# Substitutions in a nanobody against a P-II family nitrogen regulator

The target is a P-II family nitrogen regulator from unclassified Cyanobacteriota.

Target sequence: MKLITVIVRPTAVSRLASALRRARVSGVTVSKVEGFGSEHLAADVDLFGRLNPRAKIEVAVNPDELQPIVEMVKEALSKPGKDSGGMMFISDLDEAIRIPRSS

Starting nanobody, numbered sequentially along its chain: EVQLVESGGGVVQPGGSLRLSCVASRIIIRYDFMAWYRQTPGNQRDWLATISSNGKASYADSVKGRFTVSRDNAKNTVYLQMNSLRPEDTALYYCRDVFRRYWGQGTLVTVSS

Structure prediction before any mutation:
């Protein structure tokens, strides 16, 4: 299994989640996070006080689905606008285990 | 029901070319990402190329520059043009609709030295 982790602006979440739903991935987790990136290249005047709101989107995929889904994510985040861009991390998962509900 | 049917495989000499076709039935693929894979016996399927709904293509390093993916939405068809074929390209070739859990039966390509 592979884990795709994408860090995006919060305003990009609905576009990316919609694209992942169309790809019929098994599930998507969204977390509210804070951070900064390389676009913070202007003078950094507050190293301790300012992190920007971001969203972290996580999805587990089978290895044979990885590359097409990566291309779909890149396309969804490449459209012009203030919501474009982000960072994508790809990591190995040893296991992904579904825990069924108790009857 | 929904089918993806690959064709165009065959026996070719090293350095030769083949054009594979993948025709979809009972679905419209115009808005879907489509992909090509290949498989040798005893191995997992290897991703080769993806083509977006807008026609943007991406390739595995092993085939970049030799293979070209394209689509004809009017014919509900995706193509894989394979040039400069090598013996290691011998495999069963599959197309896939990325947005659906469906594989075709594949088409066999044999590159004999």
């Amino acid at each position: 299994m592979k884990l795709i982790t994408v860090i995006v602006r919060p305003t990009a979440v609905s576009r990316l989640a919609s694209a992942l739903r169309r790809a019929r991935v098994s599930g998507v987790t969204v977390s509210k996070v804070e951070g900064f990136g390389s676009e913070h290249l202007a003078a950094d005047v507050d190293l301790f006080g300012r992190l920007n709101p971001r969203a972290k989107i996580e999805v587990a995929v089978n290895p044979d689905e990885l590359q097409p889904i990566v291309e779909m994510v890149k396309e969804a985040l490449s459209k012009p606008g203030k919501d474009s861009g982000g960072m994508m991390f790809i990591s190995d998962l040893d296991e992904a285990i579904r825990i069924p509900r108790s009857s | 029901e929904v089918q993806l049917v690959e064709s165009g495989g065959g026996v070719v000499q090293p350095g030769g070319s083949l054009r594979l076709s993948c025709v979809a039935s009972r679905i419209i693929i115009r808005y879907d990402f489509m992909a090509w894979y290949r498989q040798t016996p005893g191995n997992q399927r290897d991703w080769l190329a993806t083509i977006s709904s807008n026609g943007k293509a991406s390739y595995a390093d092993s085939v970049k520059g030799r293979f070209t993916v394209s689509r004809d939405n009017a014919k509900n068809t995706v193509y894989l043009q394979m040039n400069s074929l090598r013996p290691e390209d011998t495999a069963l070739y599959y197309c896939r609709d990325v947005f659906r859990r469906y594989w075709g039966q594949g088409t066999l390509v044999t590159v004999s030295s």

All structures and effects on binding described here are computed rather than measured.

## Candidate 1: Arg101Lys

Lysine replaces Arg101, a residue in the binder's CDR3 loop that only grazes target Arg24. Predicted binding is about the same, so the starting sequence remains the working design. Lys101 forms a salt bridge with target Glu65, lies against Arg24 and hydrogen-bonds to the backbone of Ala23. These added contacts bring no evident benefit, perhaps because the charge is unchanged.

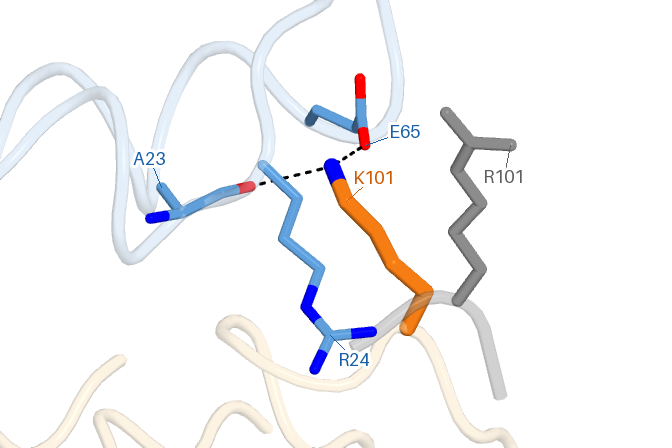
Arg101Lys near target Ala23, Arg24 and Glu65, with the old side chain gray, the new one orange and target residues blue. Each close-up shows one of several predicted models, with close polar atoms joined by dashes; the text counts only contacts that most of the models share.

## Candidate 2: Asn54Ser and Arg101Lys

Arg101Lys returns alongside a substitution in CDR2, where Asn54 brushes target Glu75. The prediction again holds level, and neither is kept. Ser54 hydrogen-bonds to target Glu75, and Lys101 once more pairs with target Glu65. Polar groups must give up water to bond with each other, which may cancel the benefit.

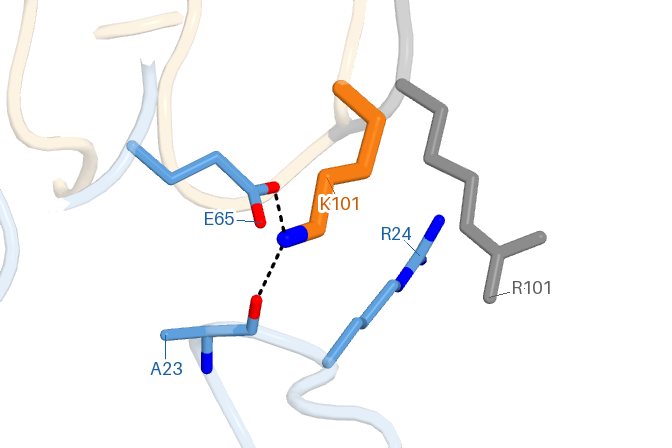
Arg101Lys beside target Ala23, Arg24 and Glu65.

## Candidate 3: Thr50Gln and Phe99Met

Thr50 in CDR2 makes slight contact with target Pro68. Phe99 in CDR3 rests against target Arg22, Ala23 and Met72, and its backbone hydrogen-bonds to Arg24. Replacing both gives neither a predicted gain nor a loss, and the working design stands.

Gln50 hydrogen-bonds to the backbone of target Pro68, while Met99 keeps the phenylalanine's contacts except for Ala23. The substitutions may each be neutral or may offset one another.

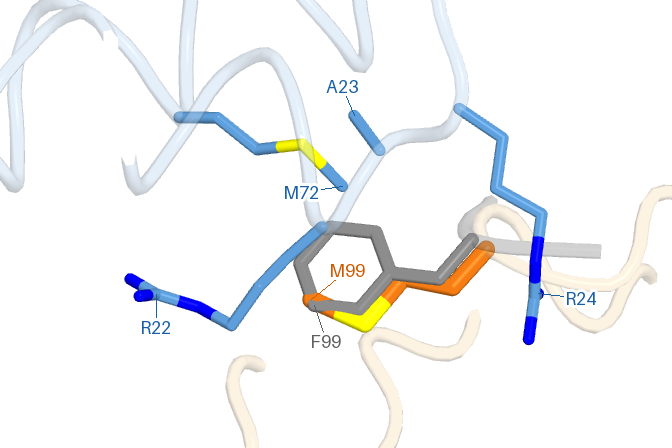
Phe99Met with target Arg22, Ala23, Arg24 and Met72.

## Candidate 4: Ser52His and Arg100Gln

Ser52 in CDR2 hydrogen-bonds to target Glu75, and Arg100 in CDR3 holds its positive charge near that of target Arg24. The pair of substitutions brings a predicted loss and is dropped. The complex cannot be modelled with confidence, so no new contacts explain the result. Histidine may be too bulky for the serine's place, but the two effects cannot be separated.

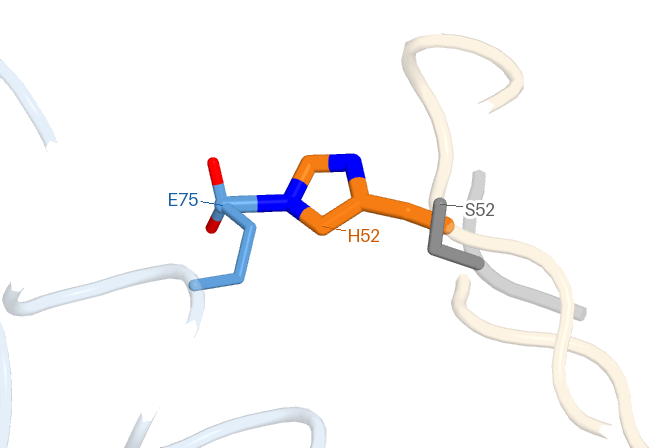
Ser52His next to target Glu75.

## Candidate 5: Phe99Asn

A small amide replaces the ring of binder Phe99, which lies against target Arg22, Ala23 and Met72. The result is a predicted gain, and this candidate becomes the working design.

Asn99 gives up the ring's packing but keeps the hydrogen bond from its own backbone to target Arg24. In this design, binder Arg101 also forms a salt bridge with target Glu65 and bonds to the backbone of Ala23 and Arg24. A compact polar residue may let CDR3 settle better where the target's helix gives way to a loop.

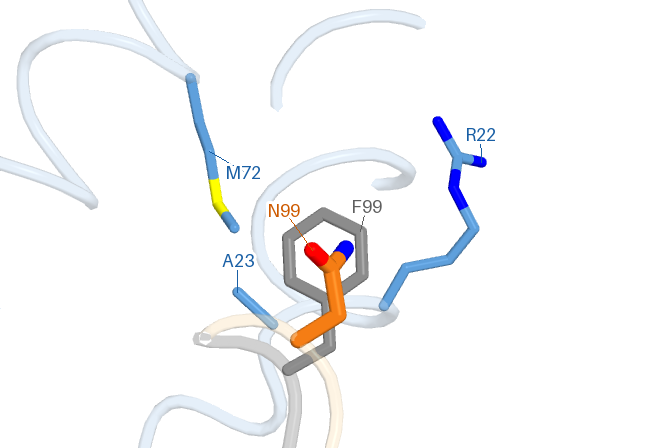
Phe99Asn facing target Arg22, Ala23 and Met72.

## Candidate 6: Asn99Val and Arg101His

These substitutions alter Asn99, with its backbone bond to target Arg24, and Arg101, which engages target Ala23, Arg24 and Glu65. A large predicted loss follows, and both are discarded. No reliable arrangement of the complex emerges. Valine is branched and nonpolar, and histidine is mostly uncharged at neutral pH, making it a poor partner for glutamate. Either could unsettle CDR3.

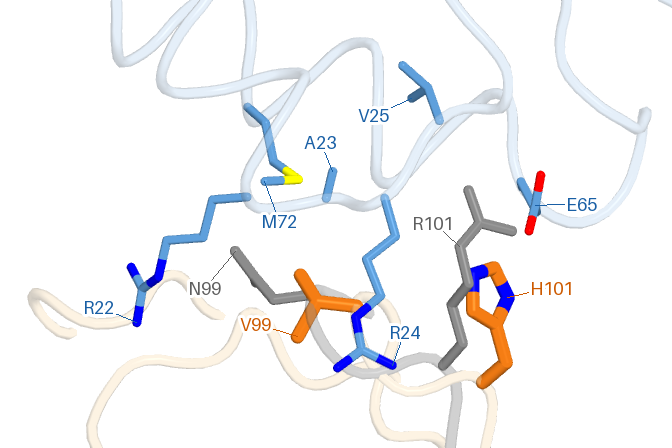
Asn99Val and Arg101His among target Arg22, Ala23, Arg24, Val25, Glu65 and Met72.

## Candidate 7: Ser52Lys

Binder Ser52, the hydrogen-bond partner of target Glu75, becomes a long, positively charged lysine. The predicted loss is large, so serine stays. The binder's placement is too uncertain to read contacts from. Although lysine complements the nearby glutamates in charge, this result and the earlier histidine candidate suggest that the position has little room.

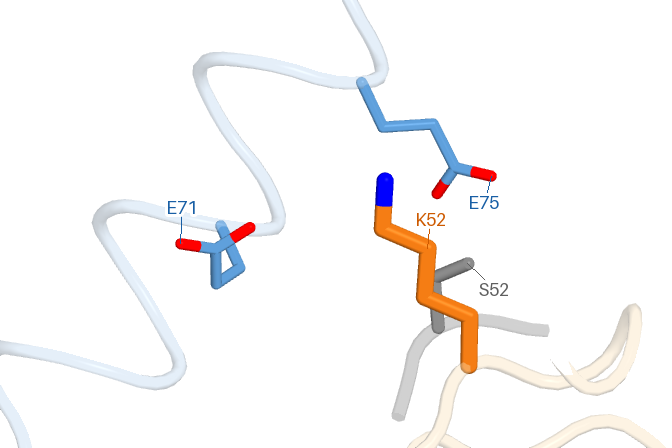
Ser52Lys near target Glu71 and Glu75.

## Candidate 8: Asn99Tyr

Tyrosine takes the place of binder Asn99, whose backbone bonds to target Arg24. This gives a predicted loss, and asparagine is retained. Tyr99 recovers the phenylalanine's packing against target Arg22, Ala23 and Met72 but lacks the backbone bond. Both aromatic residues fare worse than asparagine, possibly because a ring holds the loop in a less favorable position.

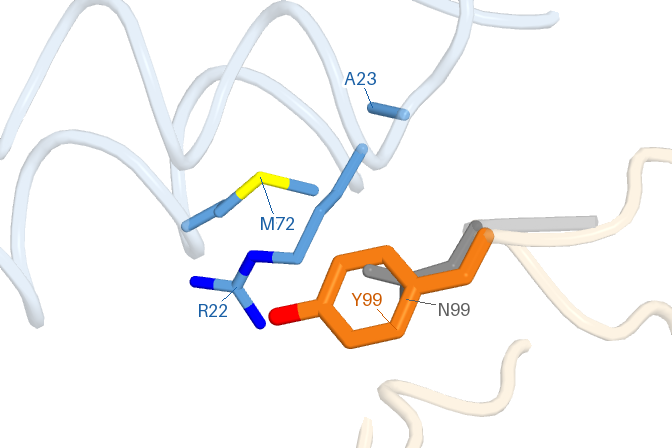
Asn99Tyr alongside target Arg22, Ala23 and Met72.

## Candidate 9: Phe33Trp and Arg101Lys

Phe33 in CDR1 lies across target Glu71, Met72 and Glu75, while binder Arg101 links target Glu65 with the backbone of Ala23 and Arg24. Together the substitutions yield a predicted gain, and both enter the working design.

Trp33 covers the same residues as phenylalanine, and Lys101 retains the salt bridge and the bond to target Arg24. Elsewhere, binder Asn99 gains a hydrogen bond to the backbone of target Arg22, and binder Ser52 loses its bond to target Glu75. The broader ring may fit the helix better. However, Trp33 is not tested alone, and Arg101Lys was neutral only before Asn99 arrived, so neither can take sole credit.

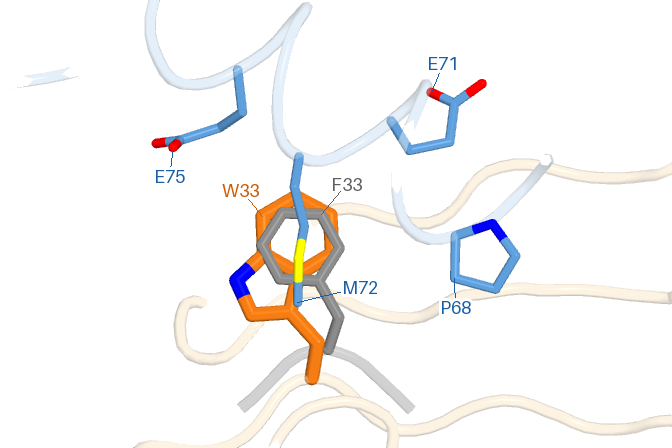
Phe33Trp with target Pro68, Glu71, Met72 and Glu75.

## Candidate 10: Lys56Arg

Arginine replaces Lys56, a CDR2 residue with no consistent target contact. Predicted binding hardly moves, and lysine remains. Arg56 just reaches target Glu75, probably too marginal a contact for an exchange of positive residues to matter.

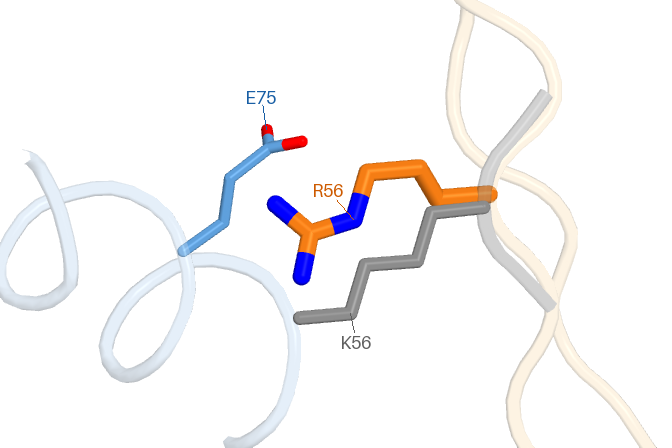
Lys56Arg and target Glu75.

## Candidate 11: Ala57Pro and Ser58Gly

In CDR2, Ala57 has no lasting contact with the target, whereas Ser58 leans on target Glu71. The candidate is predicted to match the working design and is set aside. Pro57 stays out of the interface, and Gly58 only skims target Glu71. Binder Thr50 shifts from target Pro68 to Glu71, which may compensate.

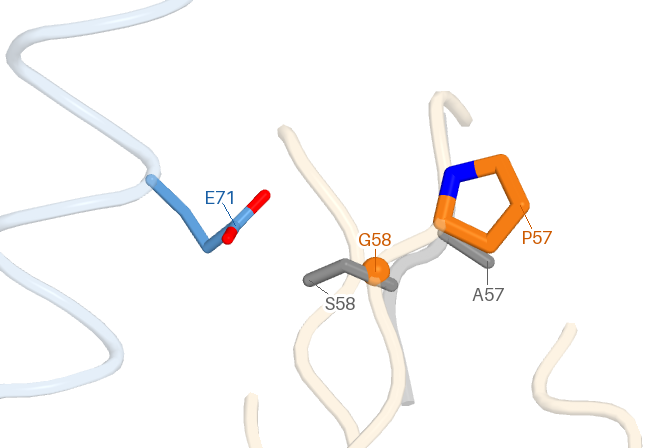
Ala57Pro and Ser58Gly near target Glu71.

## Candidate 12: Ser58Arg

Binder Ser58, which touches the negatively charged target Glu71, becomes arginine. The outcome is a large predicted loss, leaving the working design as it is. Arg58 does form a salt bridge with that glutamate, while binder Thr50 loses contact with target Pro68. These contacts do not explain so large a drop, though accommodating the long side chain may disturb the surrounding fit.

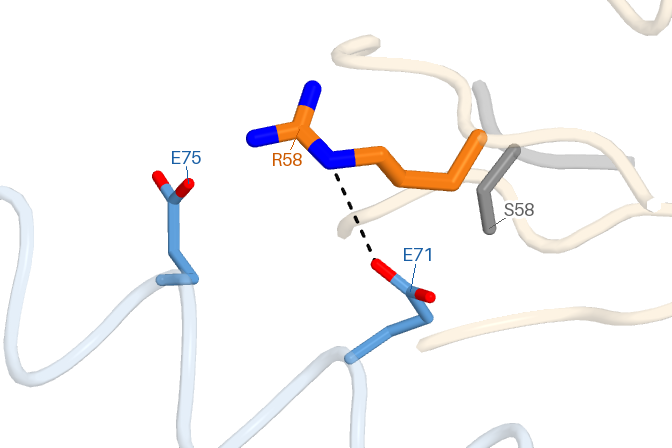
Ser58Arg beside target Glu71 and Glu75.

## Candidate 13: Trp33Leu and Asn99Leu

Leucine replaces both Trp33, which covers target Glu71, Met72 and Glu75, and Asn99, which bonds to the backbone of target Arg22. With a large predicted loss and no dependable model of the complex, the candidate is dropped. Leucine offers neither a broad, flat ring nor a hydrogen-bonding side chain, so either substitution could be responsible.

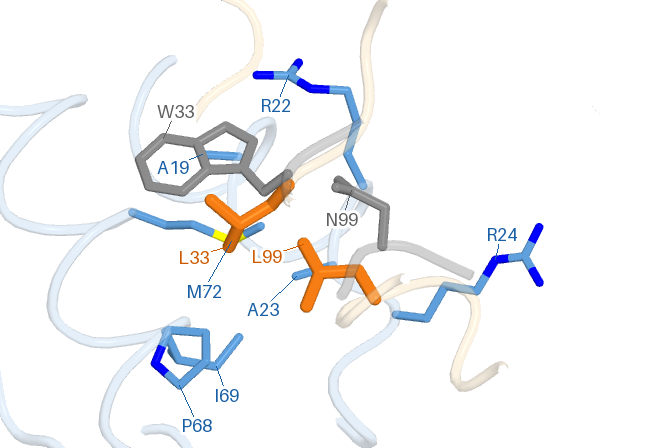
Trp33Leu and Asn99Leu laid onto the earlier design's pose, with target residues including Arg22, Ala23, Arg24, Pro68 and Met72.

## Candidate 14: Arg100Asn

Binder Arg100 sits close to the like-charged target Arg24 and is changed to neutral asparagine. There is no appreciable predicted change, so arginine is kept. Asn100 hydrogen-bonds to target Arg24, which looks like an improvement, but the original repulsion may already be softened by water and flexible side chains.

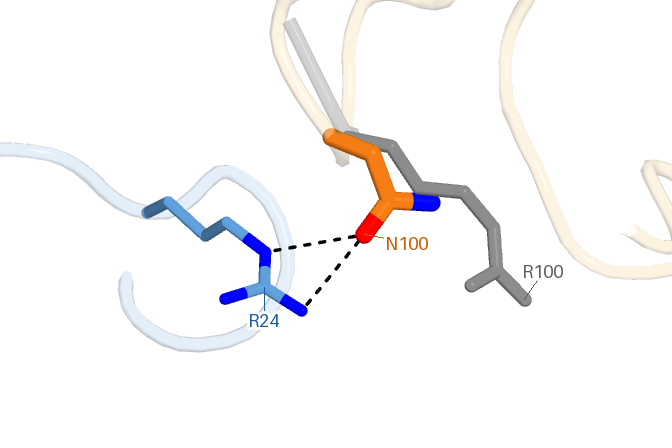
Arg100Asn opposite target Arg24.

## Candidate 15: Ser58Thr and Asn99Gly

Ser58, in contact with target Glu71, acquires a methyl group, and Asn99, bonded to the backbone of target Arg22, is reduced to glycine. The combination shows a predicted loss and is not carried forward.

Thr58 hydrogen-bonds to target Glu71, and binder Arg96 gains a salt bridge with target Asp64. However, Gly99 makes only faint contact, and binder Lys101 loses its bond to the backbone of target Arg24. Looser anchoring of CDR3 is a plausible cause, although threonine may contribute.

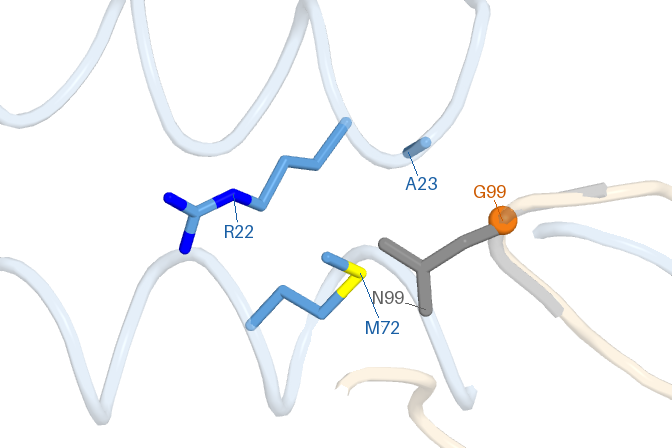
Asn99Gly with target Arg22, Ala23 and Met72.

## Candidate 16: Thr50Val

Binder Thr50 rests on target Pro68, and valine exchanges its hydroxyl for a methyl group while preserving its shape. A predicted gain makes this the working design. Val50 sits against target Glu71, and binder Ser58 now hydrogen-bonds to that glutamate. Valine probably suits the nonpolar stem of the glutamate, leaving the charged tip to serine.

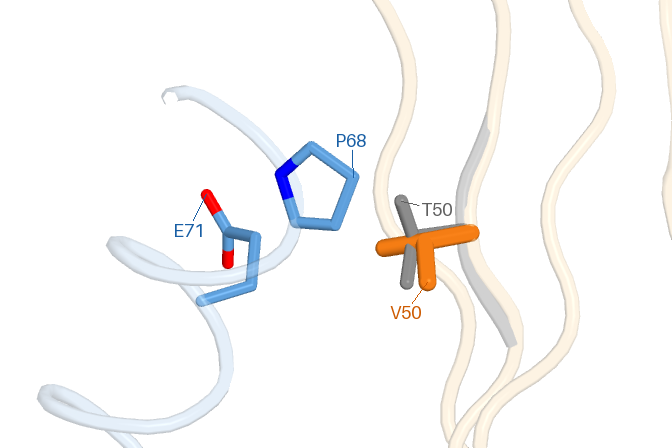
Thr50Val near target Pro68 and Glu71.

## Candidate 17: Lys101Ile

Isoleucine replaces binder Lys101, which pairs with target Glu65 and bonds to the backbone of Arg24. This produces a predicted loss, and lysine stays. Ile101 scarcely reaches target Arg24 and makes neither polar interaction. The position appears to favor a long, positive side chain, in keeping with the earlier arginine, lysine and histidine variants.

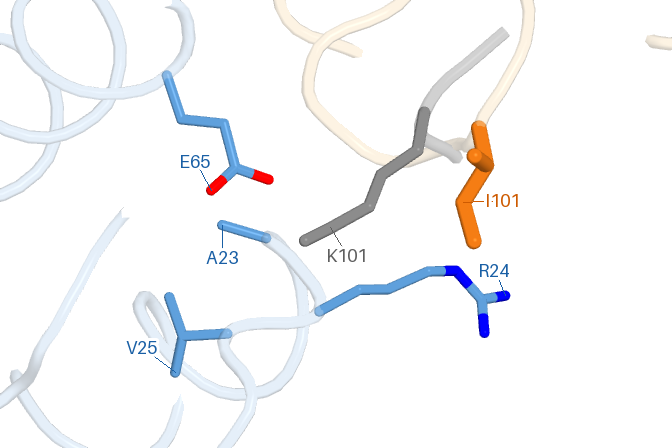
Lys101Ile among target Ala23, Arg24, Val25 and Glu65.

## Candidate 18: Trp33Asn

Binder Trp33, spread over target Glu71, Met72 and Glu75, becomes asparagine. The substitution causes a large predicted loss and is rejected. The binder can no longer be placed with confidence, plausibly because a small polar group cannot replace the ring's broad contact with the helix.

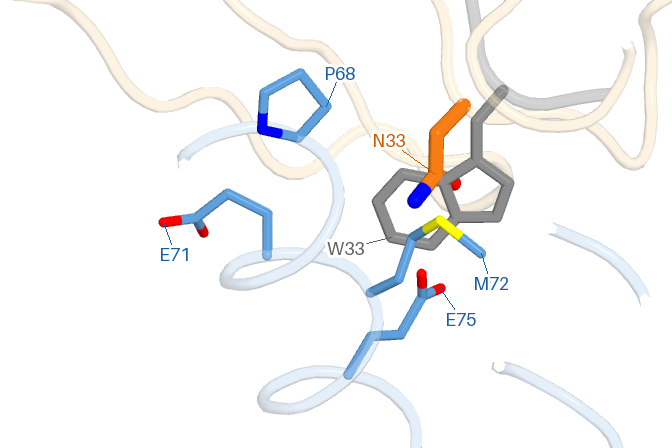
Trp33Asn facing target Pro68, Glu71, Met72 and Glu75.

## The final design: Phe33Trp, Thr50Val, Phe99Asn and Arg101Lys

Candidate 16 is the best design overall. It shows a large predicted gain over the starting nanobody, and its interface is modelled with moderate confidence.

Final sequence: EVQLVESGGGVVQPGGSLRLSCVASRIIIRYDWMAWYRQTPGNQRDWLAVISSNGKASYADSVKGRFTVSRDNAKNTVYLQMNSLRPEDTALYYCRDVNRKYWGQGTLVTVSS

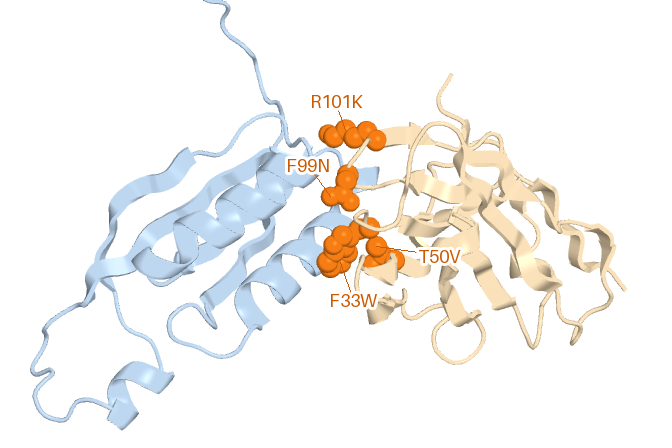
The final complex, with the target pale blue, the binder pale orange and side chains that differ from the start as orange spheres.

## What this target wants from a binder

Along the target helix from Asp64 to Glu75, the predictions favor close packing despite the many acidic residues. They prefer a large aromatic residue at binder position 33 over target Met72, and a compact nonpolar residue at 50 and a small hydroxyl-bearing one at 58, both against target Glu71. Binder Tyr37, Trp47, Arg96 and Val98 also contact this helix, though none is tested by substitution.

Around target Arg22 to Arg24, the predictions favor hydrogen bonds to the backbone. Asparagine at binder position 99 does better than phenylalanine or tyrosine, and a long, positive residue at 101 reaches both that backbone and target Glu65.

The predictions argue against removing the ring at binder position 33, removing the charge at 101, or putting long, positive side chains at 52 or 58 simply because glutamates are near. The substitutions at 54, 56 and 57, and asparagine at 100, make little difference. A new hydrogen bond or salt bridge does not by itself bring a predicted gain, and the side chain that makes it apparently also has to fit.